Researcher: The target is the SCP2 domain-containing protein from Pacificimonas flava.

Target sequence: MAFDFTALTQTTPVRGLPNWQIRLITAFRVGTMASRVRRDASERLSILLGGDERLRPFRIFVEELGKAWPDPFTVNPPCCAQLSFDEALMLETASLALSGKQDAFHAKLTDMLPLSVRRNLWHISRRLLTDFLKAAH

Starting binder: MSREEVARIAREELEGNIRLIVAEETPEAIVLTFQDLDTGDEIFLTIPHELLRSGMGKFALRSKVREAIELYRRLVSQ

Here is the predicted structure of the unmutated complex.
């Protein structure tokens, strides 16, 4: 008998994500693109993140995520309809952090990231995301 | 990541009598075919080149192979 698991290697299109994830991935992509061309995106990032007070936590999150990844994080252009596999993993772990599911967060990352790195990412993600959705207006 | 390296990594995730039979490269992906020697079942997993190029590419490969084998075993145990 034949079993085909091709569906396991598909990512969710950006359009199918919850709104807070769309805002987060868009901020991530915009911030990365602005950095590459040495432009200040603080105003656009503040709108996406829901306030200037989230800019510093967000920049720390992006910096620490990049340090944690074993190879360069693949970031798609801001308008790309698809997630990269790195982007999808980041959103999945962010969702676990937002939900407070600490055991699941560690279980997801234990084969690829050391405990000290996972603990740091957990705290940084919680700091960024705890009030992230409250800024919707 | 080469086809040979993908095959080597995929084999490391296998348990029991499941073997990697074919790793075929296409322009879009590497298609892995495993066989359960106990049942004769074939298991297909398509690994896009985009996944292999990602920063978590090796982990993603290991994770997807492991997940496919786990799902297969659940399906055959029903």
């Amino acid at each position: 008998m034949a079993f085909d698991f091709t569906a396991l290697t598909q990512t969710t299109p950006v359009r199918g994500l919850p709104n807070w994830q769309i805002r987060l991935i868009t901020a991530f992509r915009v911030g990365t693109m602005a950095s590459r061309v040495r432009r200040d995106a603080s105003e656009r990032l503040s709108i996406l993140l829901g306030g200037d007070e989230r800019l510093r936590p967000f920049r720390i999150f992006v910096e620490e995520l990049g340090k944690a990844w074993p190879d360069p994080f693949t970031v798609n252009p801001p308008c790309c309809a698809q997630l990269s596999f790195d982007e999808a993993l980041m959103l999945e772990t962010a969702s676990l952090a937002l939900s407070g599911k600490q055991d699941a967060f560690h279980a997801k990352l234990t084969d690829m990231l050391p405990l000290s790195v996972r603990r740091n990412l957990w705290h940084i993600s919680r700091r960024l995301l705890t009030d992230f959705l409250k800024a919707a207006h | 990541m080469s086809r040979e390296e993908v095959a080597r990594i995929a084999r490391e995730e296998l348990e029991g009598n499941i073997r990697l039979i074919v790793a075929e490269e296409t322009p879009e992906a590497i298609v892995l075919t495993f066989q359960d020697l106990d049942t004769g079942d074939e298991i297909f997993l398509t690994i896009p080149h985009e996944l292999l190029r990602s920063g978590m590419g090796k982990f993603a490969l290991r994770s997807k192979v492991r997940e496919a084998i786990e799902l297969y075993r659940r399906l055959v145990s029903q």

Modeller: All structures and binding effects here are computed, not measured.

Researcher: Characterise the first round: binder I to V at position 47, L to I at 51 and M to Q at 56.

Modeller: Predicted binding is impaired, so the starting design remains the incumbent. V47 still grazes target T9, while I51 loses target F85. Q56 gains a hydrogen bond to target D71 but leaves L89 and L113. Lost hydrophobic packing may contribute, though no substitution is isolated.

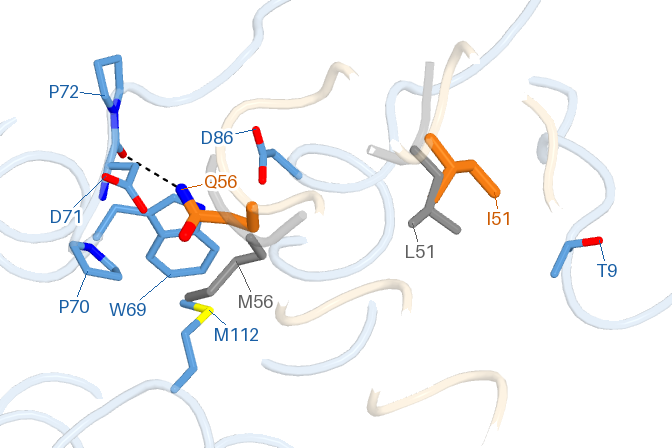
Binder positions 51 and 56 (old side chains gray, new orange) near target T9, W69 and M112 (blue). Throughout, dashed lines are the polar contacts of just the one model drawn; the text counts only contacts that most of the models share.

Researcher: How do P to Q at position 48, L to W at 51 and G to H at 55 stack up?

Modeller: Far behind in prediction, with no reliable pose. In the incumbent, P48 and L51 rest on target T9, and G55's backbone hydrogen-bonds to target D71 and D86. Larger residues may crowd that close approach.

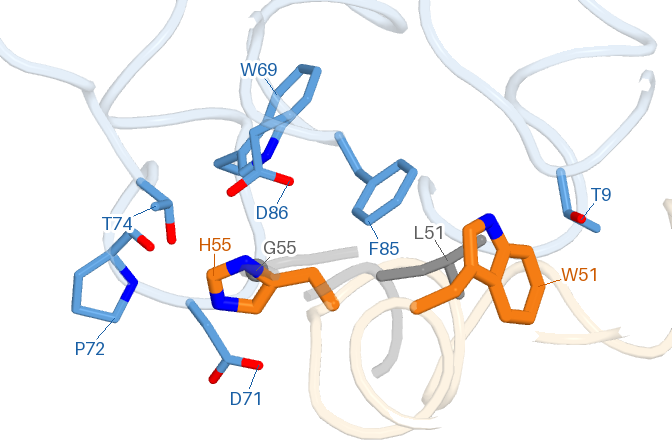
G to H at 55 and L to W at 51, near target D71, F85 and D86.

Researcher: Do D to L at position 41 and T to S at 46 make the binder less effective?

Modeller: No, it is predicted to be about equally effective. On the binder's edge strand, L41 trades a hydrogen bond to target M1 for packing, while S46 retains contact with target T6 and T9. Neither is kept.

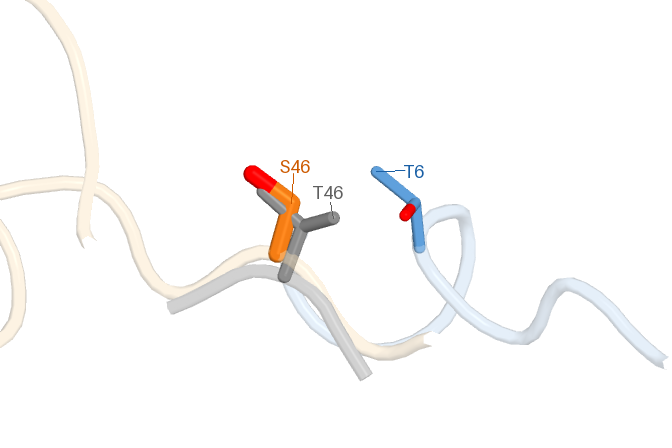
T to S at 46, beside target T6.

Researcher: Do S to A at position 54, A to P at 68 and Y to N at 72 disrupt association?

Modeller: Yes, severely in the prediction, leaving no trustworthy pose. Loop residue S54 only skims the target, but A68 and Y72 in the binder's third helix cover target F5. Proline may distort the helix, and asparagine removes an aromatic contact with target F3 and F5.

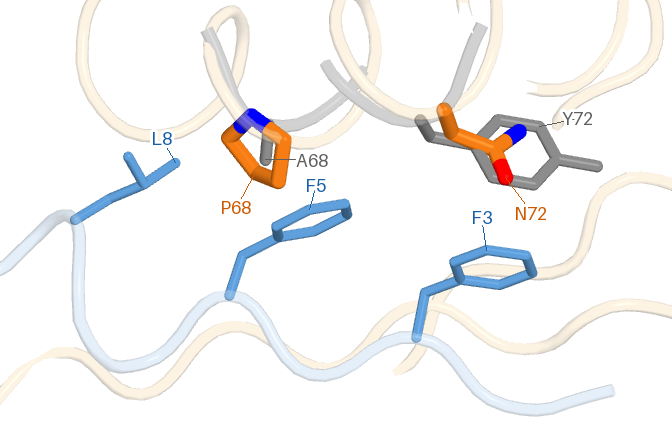
A to P at 68 and Y to N at 72, overlaid on the incumbent's pose near target F3 and F5.

Researcher: Should I prioritize L to I at position 71?

Modeller: There is no particular reason to, as predicted binding holds level. This similarly hydrophobic helix residue still meets target F5 and L8, though binder L75 slips off F5.

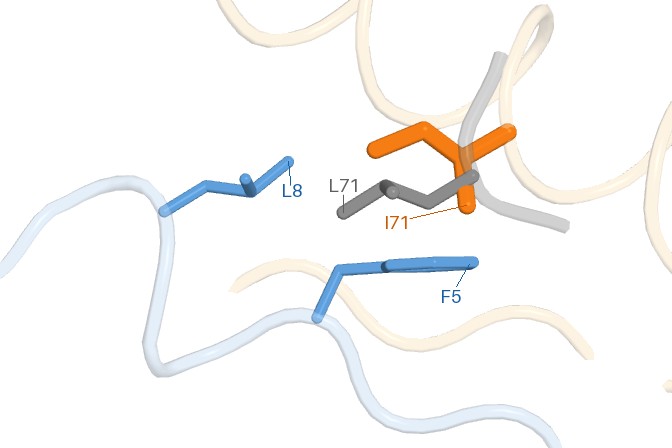
L to I at 71, with target F5 and L8.

Researcher: Characterise F to I at position 44, T to P at 46 and F to Y at 59.

Modeller: Predicted binding improves, making this the incumbent. I44 loses packing on target A2 and D4 but preserves the strand pairing. P46 still lies against target T6, without the hydrogen bond. Helix residue 59, previously packed only on target M112, now also reaches F85, L89 and D111 and hydrogen-bonds to K108's backbone. Tyrosine's hydroxyl plausibly helps, but the credit cannot be divided.

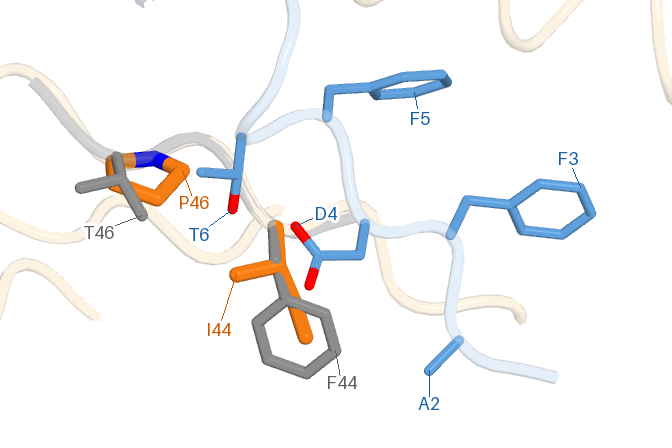
F to I at 44 and T to P at 46, along target A2 to T6.

Researcher: How does the round with E to Y at position 50, S to G at 54 and L to V at 75 compare?

Modeller: It falls behind in predicted binding. Y50 gains hydrogen bonds to target T9 and Q10, and G54 remains peripheral. However, the shorter V75 loses target F5, and binder Y59 loses its bond to target K108. Those losses may outweigh the gains.

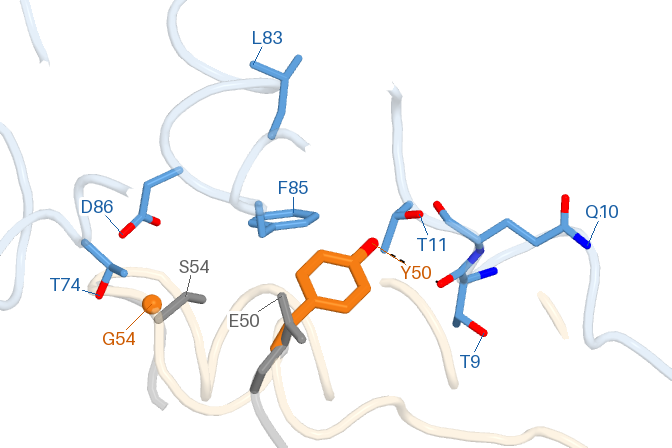
E to Y at 50 and S to G at 54, near target T9, Q10 and F85.

Researcher: Does S to Q at position 63 make the binder less effective?

Modeller: No, predicted binding is about the same. Serine has no stable contact from this helix position, and glutamine only brushes target F85 and K108.

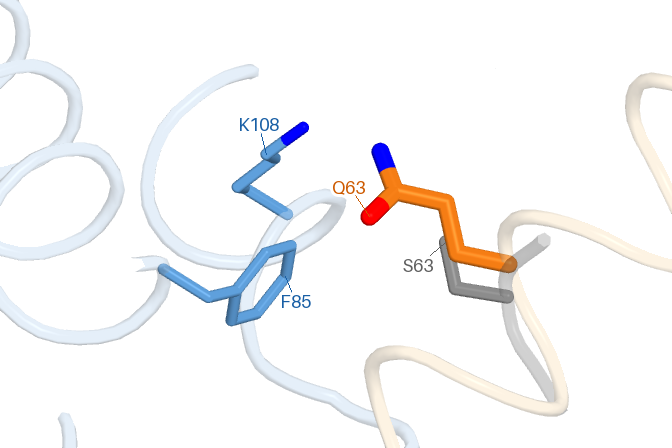
S to Q at 63, near target F85 and K108.

Researcher: Does E to G at position 42 disrupt association?

Modeller: No, modelled association is essentially unaffected. Packing on target A2 disappears, but the strand's hydrogen bonds to target M1 and F3 use the backbone, which glycine still supplies.

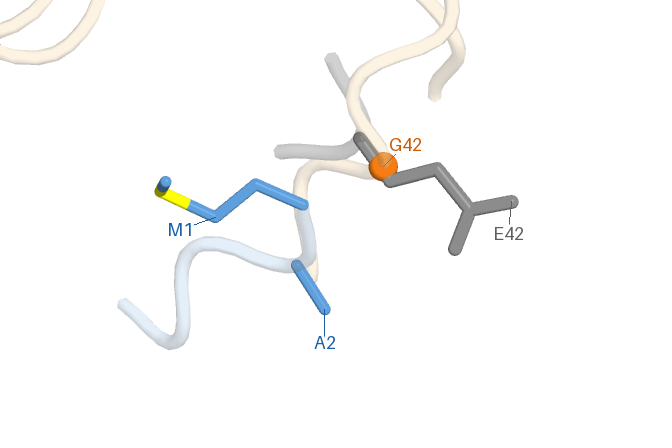
E to G at 42, beside target M1 and A2.

Researcher: Should I prioritize P to L at position 46, A to L at 60 and K to M at 64?

Modeller: Not especially, since predicted binding barely changes. L46 keeps proline's contacts, and L60 only grazes target F85, where alanine packs. M64 loses lysine's hydrogen bond to target L8, but its nonpolar chain still covers L8 and T9.

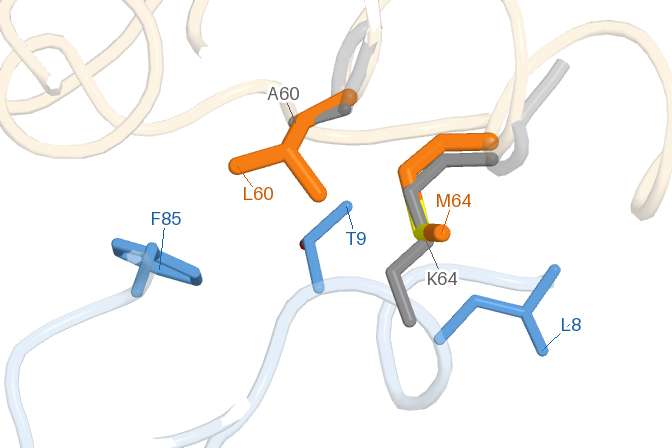
K to M at 64 and A to L at 60, near target L8, T9 and F85.

Researcher: Characterise L to E at position 71.

Modeller: Predicted binding is roughly unchanged. Glutamate still packs on target F5, perhaps using its carbon stem. Binder Y59 loses its bond to target K108 here too, so that bond alone seems not to be decisive.

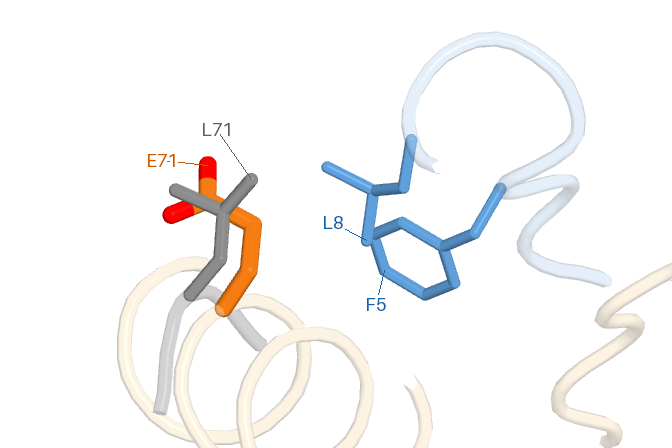
L to E at 71, near target F5 and L8.

Researcher: How do L to Q at position 45 and L to F at 75 stack up?

Modeller: Behind the incumbent, in prediction. On the strand, Q45 gains a hydrogen bond to target F5 but abandons L8. On the helix, F75 loses target F5, and neighbouring V76 loses target F3. This hydrophobic patch may fit the leucines better.

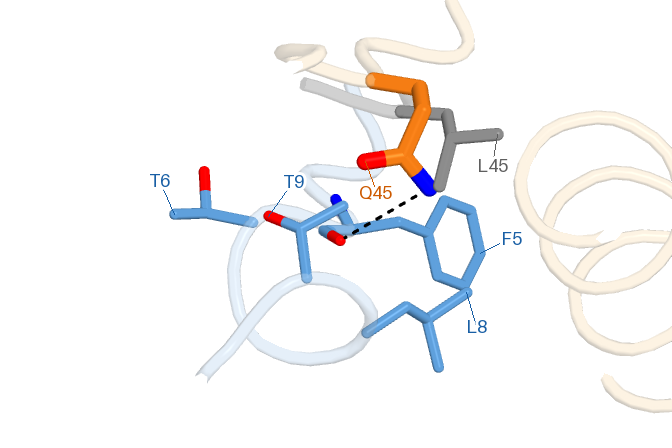
L to Q at 45, near target F5 and L8.

Researcher: Do E to L at position 50, G to L at 55 and Y to F at 59 make the binder less effective?

Modeller: Yes, far less in prediction, and no dependable pose emerges. E50 is marginal in the incumbent, and the starting design accommodates F59. That casts suspicion on filling position 55, whose backbone bonds to target D71, P72 and D86, though it never changes alone.

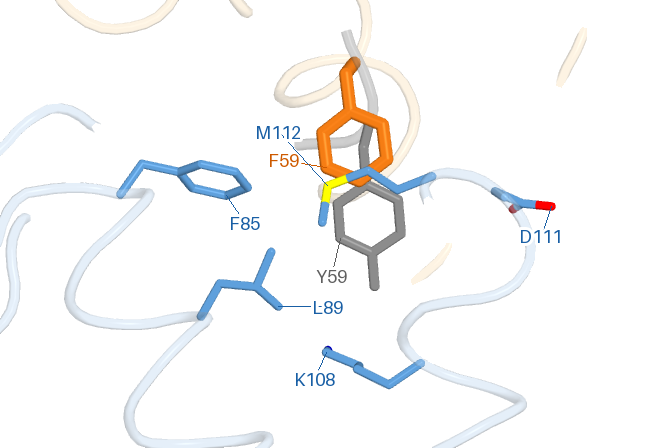
Y to F at 59, near target L89, K108 and M112.

Researcher: Do R to N at position 53 and M to L at 56 disrupt association?

Modeller: Yes, predicted association weakens. N53 gains a backbone hydrogen bond to target T74, but L56 loses methionine's reach to target F85, L89 and L113. Branched leucine may fit poorly, although either substitution could be responsible.

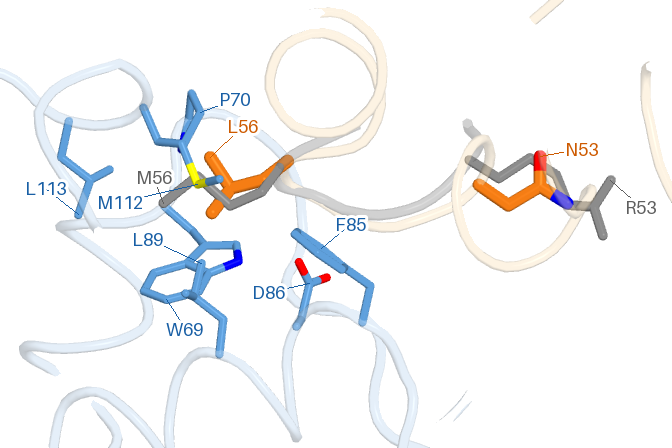
M to L at 56 and R to N at 53, with target W69, F85 and L89.

Researcher: Should I prioritize M to G at position 56?

Modeller: Yes, predicted binding rises, and this becomes the incumbent. The loop residue gives up all its packing, including on target W69, P70 and M112, keeping only the backbone bond to D86. The contacts don't explain the gain. Glycine may relieve loop strain in a way glutamine and leucine cannot, so lost packing alone is a doubtful explanation for those rounds.

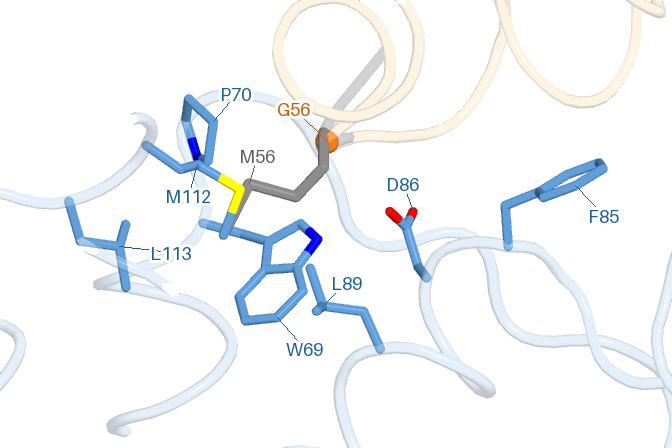
M to G at 56, near target W69, D86 and M112.

Researcher: Characterise S to Q at position 63 on this incumbent.

Modeller: Predicted binding is again about unchanged. Where serine makes no lasting contact, glutamine merely grazes target D111, so S63 stays.

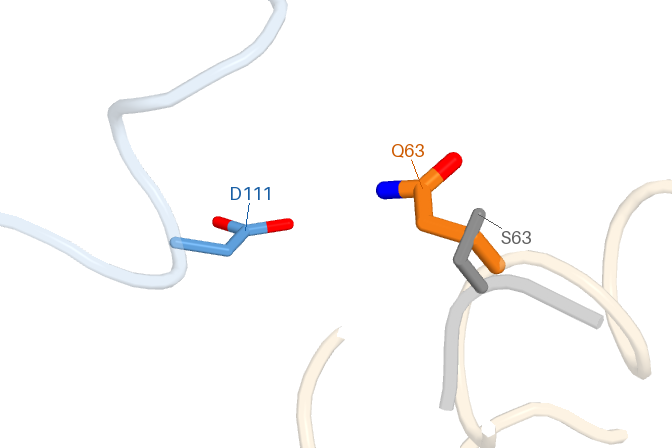
S to Q at 63, near target D111.

Researcher: How do A to L at position 60 and A to M at 68 stack up?

Modeller: Ahead in predicted binding, and both are kept. L60 reaches target F85, which alanine no longer contacts in the incumbent. M68 offers target F5 a longer hydrophobic side chain, while binder L45 and L71 gain target L8. Fuller packing probably helps, but neither substitution is isolated, and L60 earlier belonged to a neutral round.

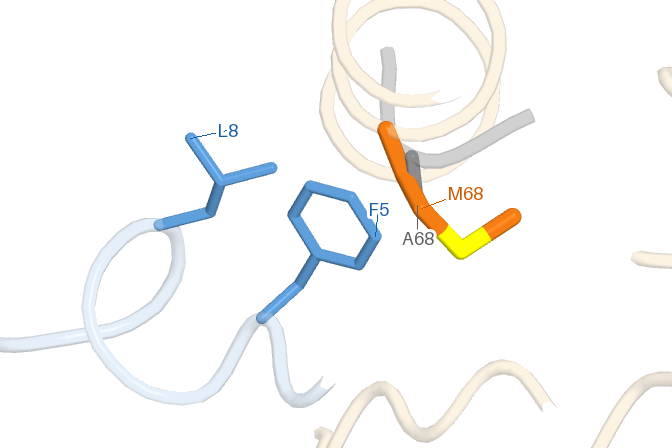
A to M at 68, with target F5 and L8.

Researcher: Which design is best overall?

Modeller: That one, predicted to bind far better than the start, with a confidently modelled interface. It carries I44, P46, G56, Y59, L60 and M68.

Final binder: MSREEVARIAREELEGNIRLIVAEETPEAIVLTFQDLDTGDEIILPIPHELLRSGGGKYLLRSKVREMIELYRRLVSQ

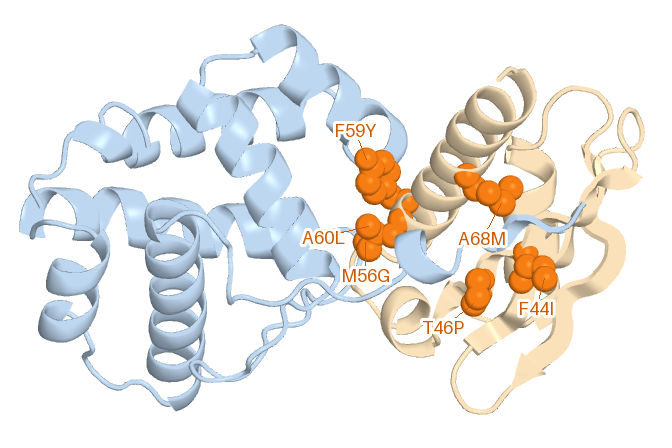
The final complex, target pale blue and binder pale orange, with substituted side chains as orange spheres.

Researcher: What does this target want from a binder?

Modeller: The predictions favor an edge strand whose backbone at 42 and 44 pairs with target M1, F3 and F5, with some freedom in those side chains. They favor hydrophobic cover for target F3, F5 and L8 from binder I43, L45, M68, Y72, L75 and V76, while position 71 is tolerant.

At the second patch, they favor glycines at 55 and 56, with backbones bonded to target D86, leucines at 51 and 60 against target F85, and tyrosine at 59 against target L89 and M112. Binder R66 retains a salt bridge to target D111.

With the caution that these come from combined substitutions, the predictions favor avoiding bulk at 55, proline at 68, polar residues at 45 or 72, and replacements for leucine at 51 or 75.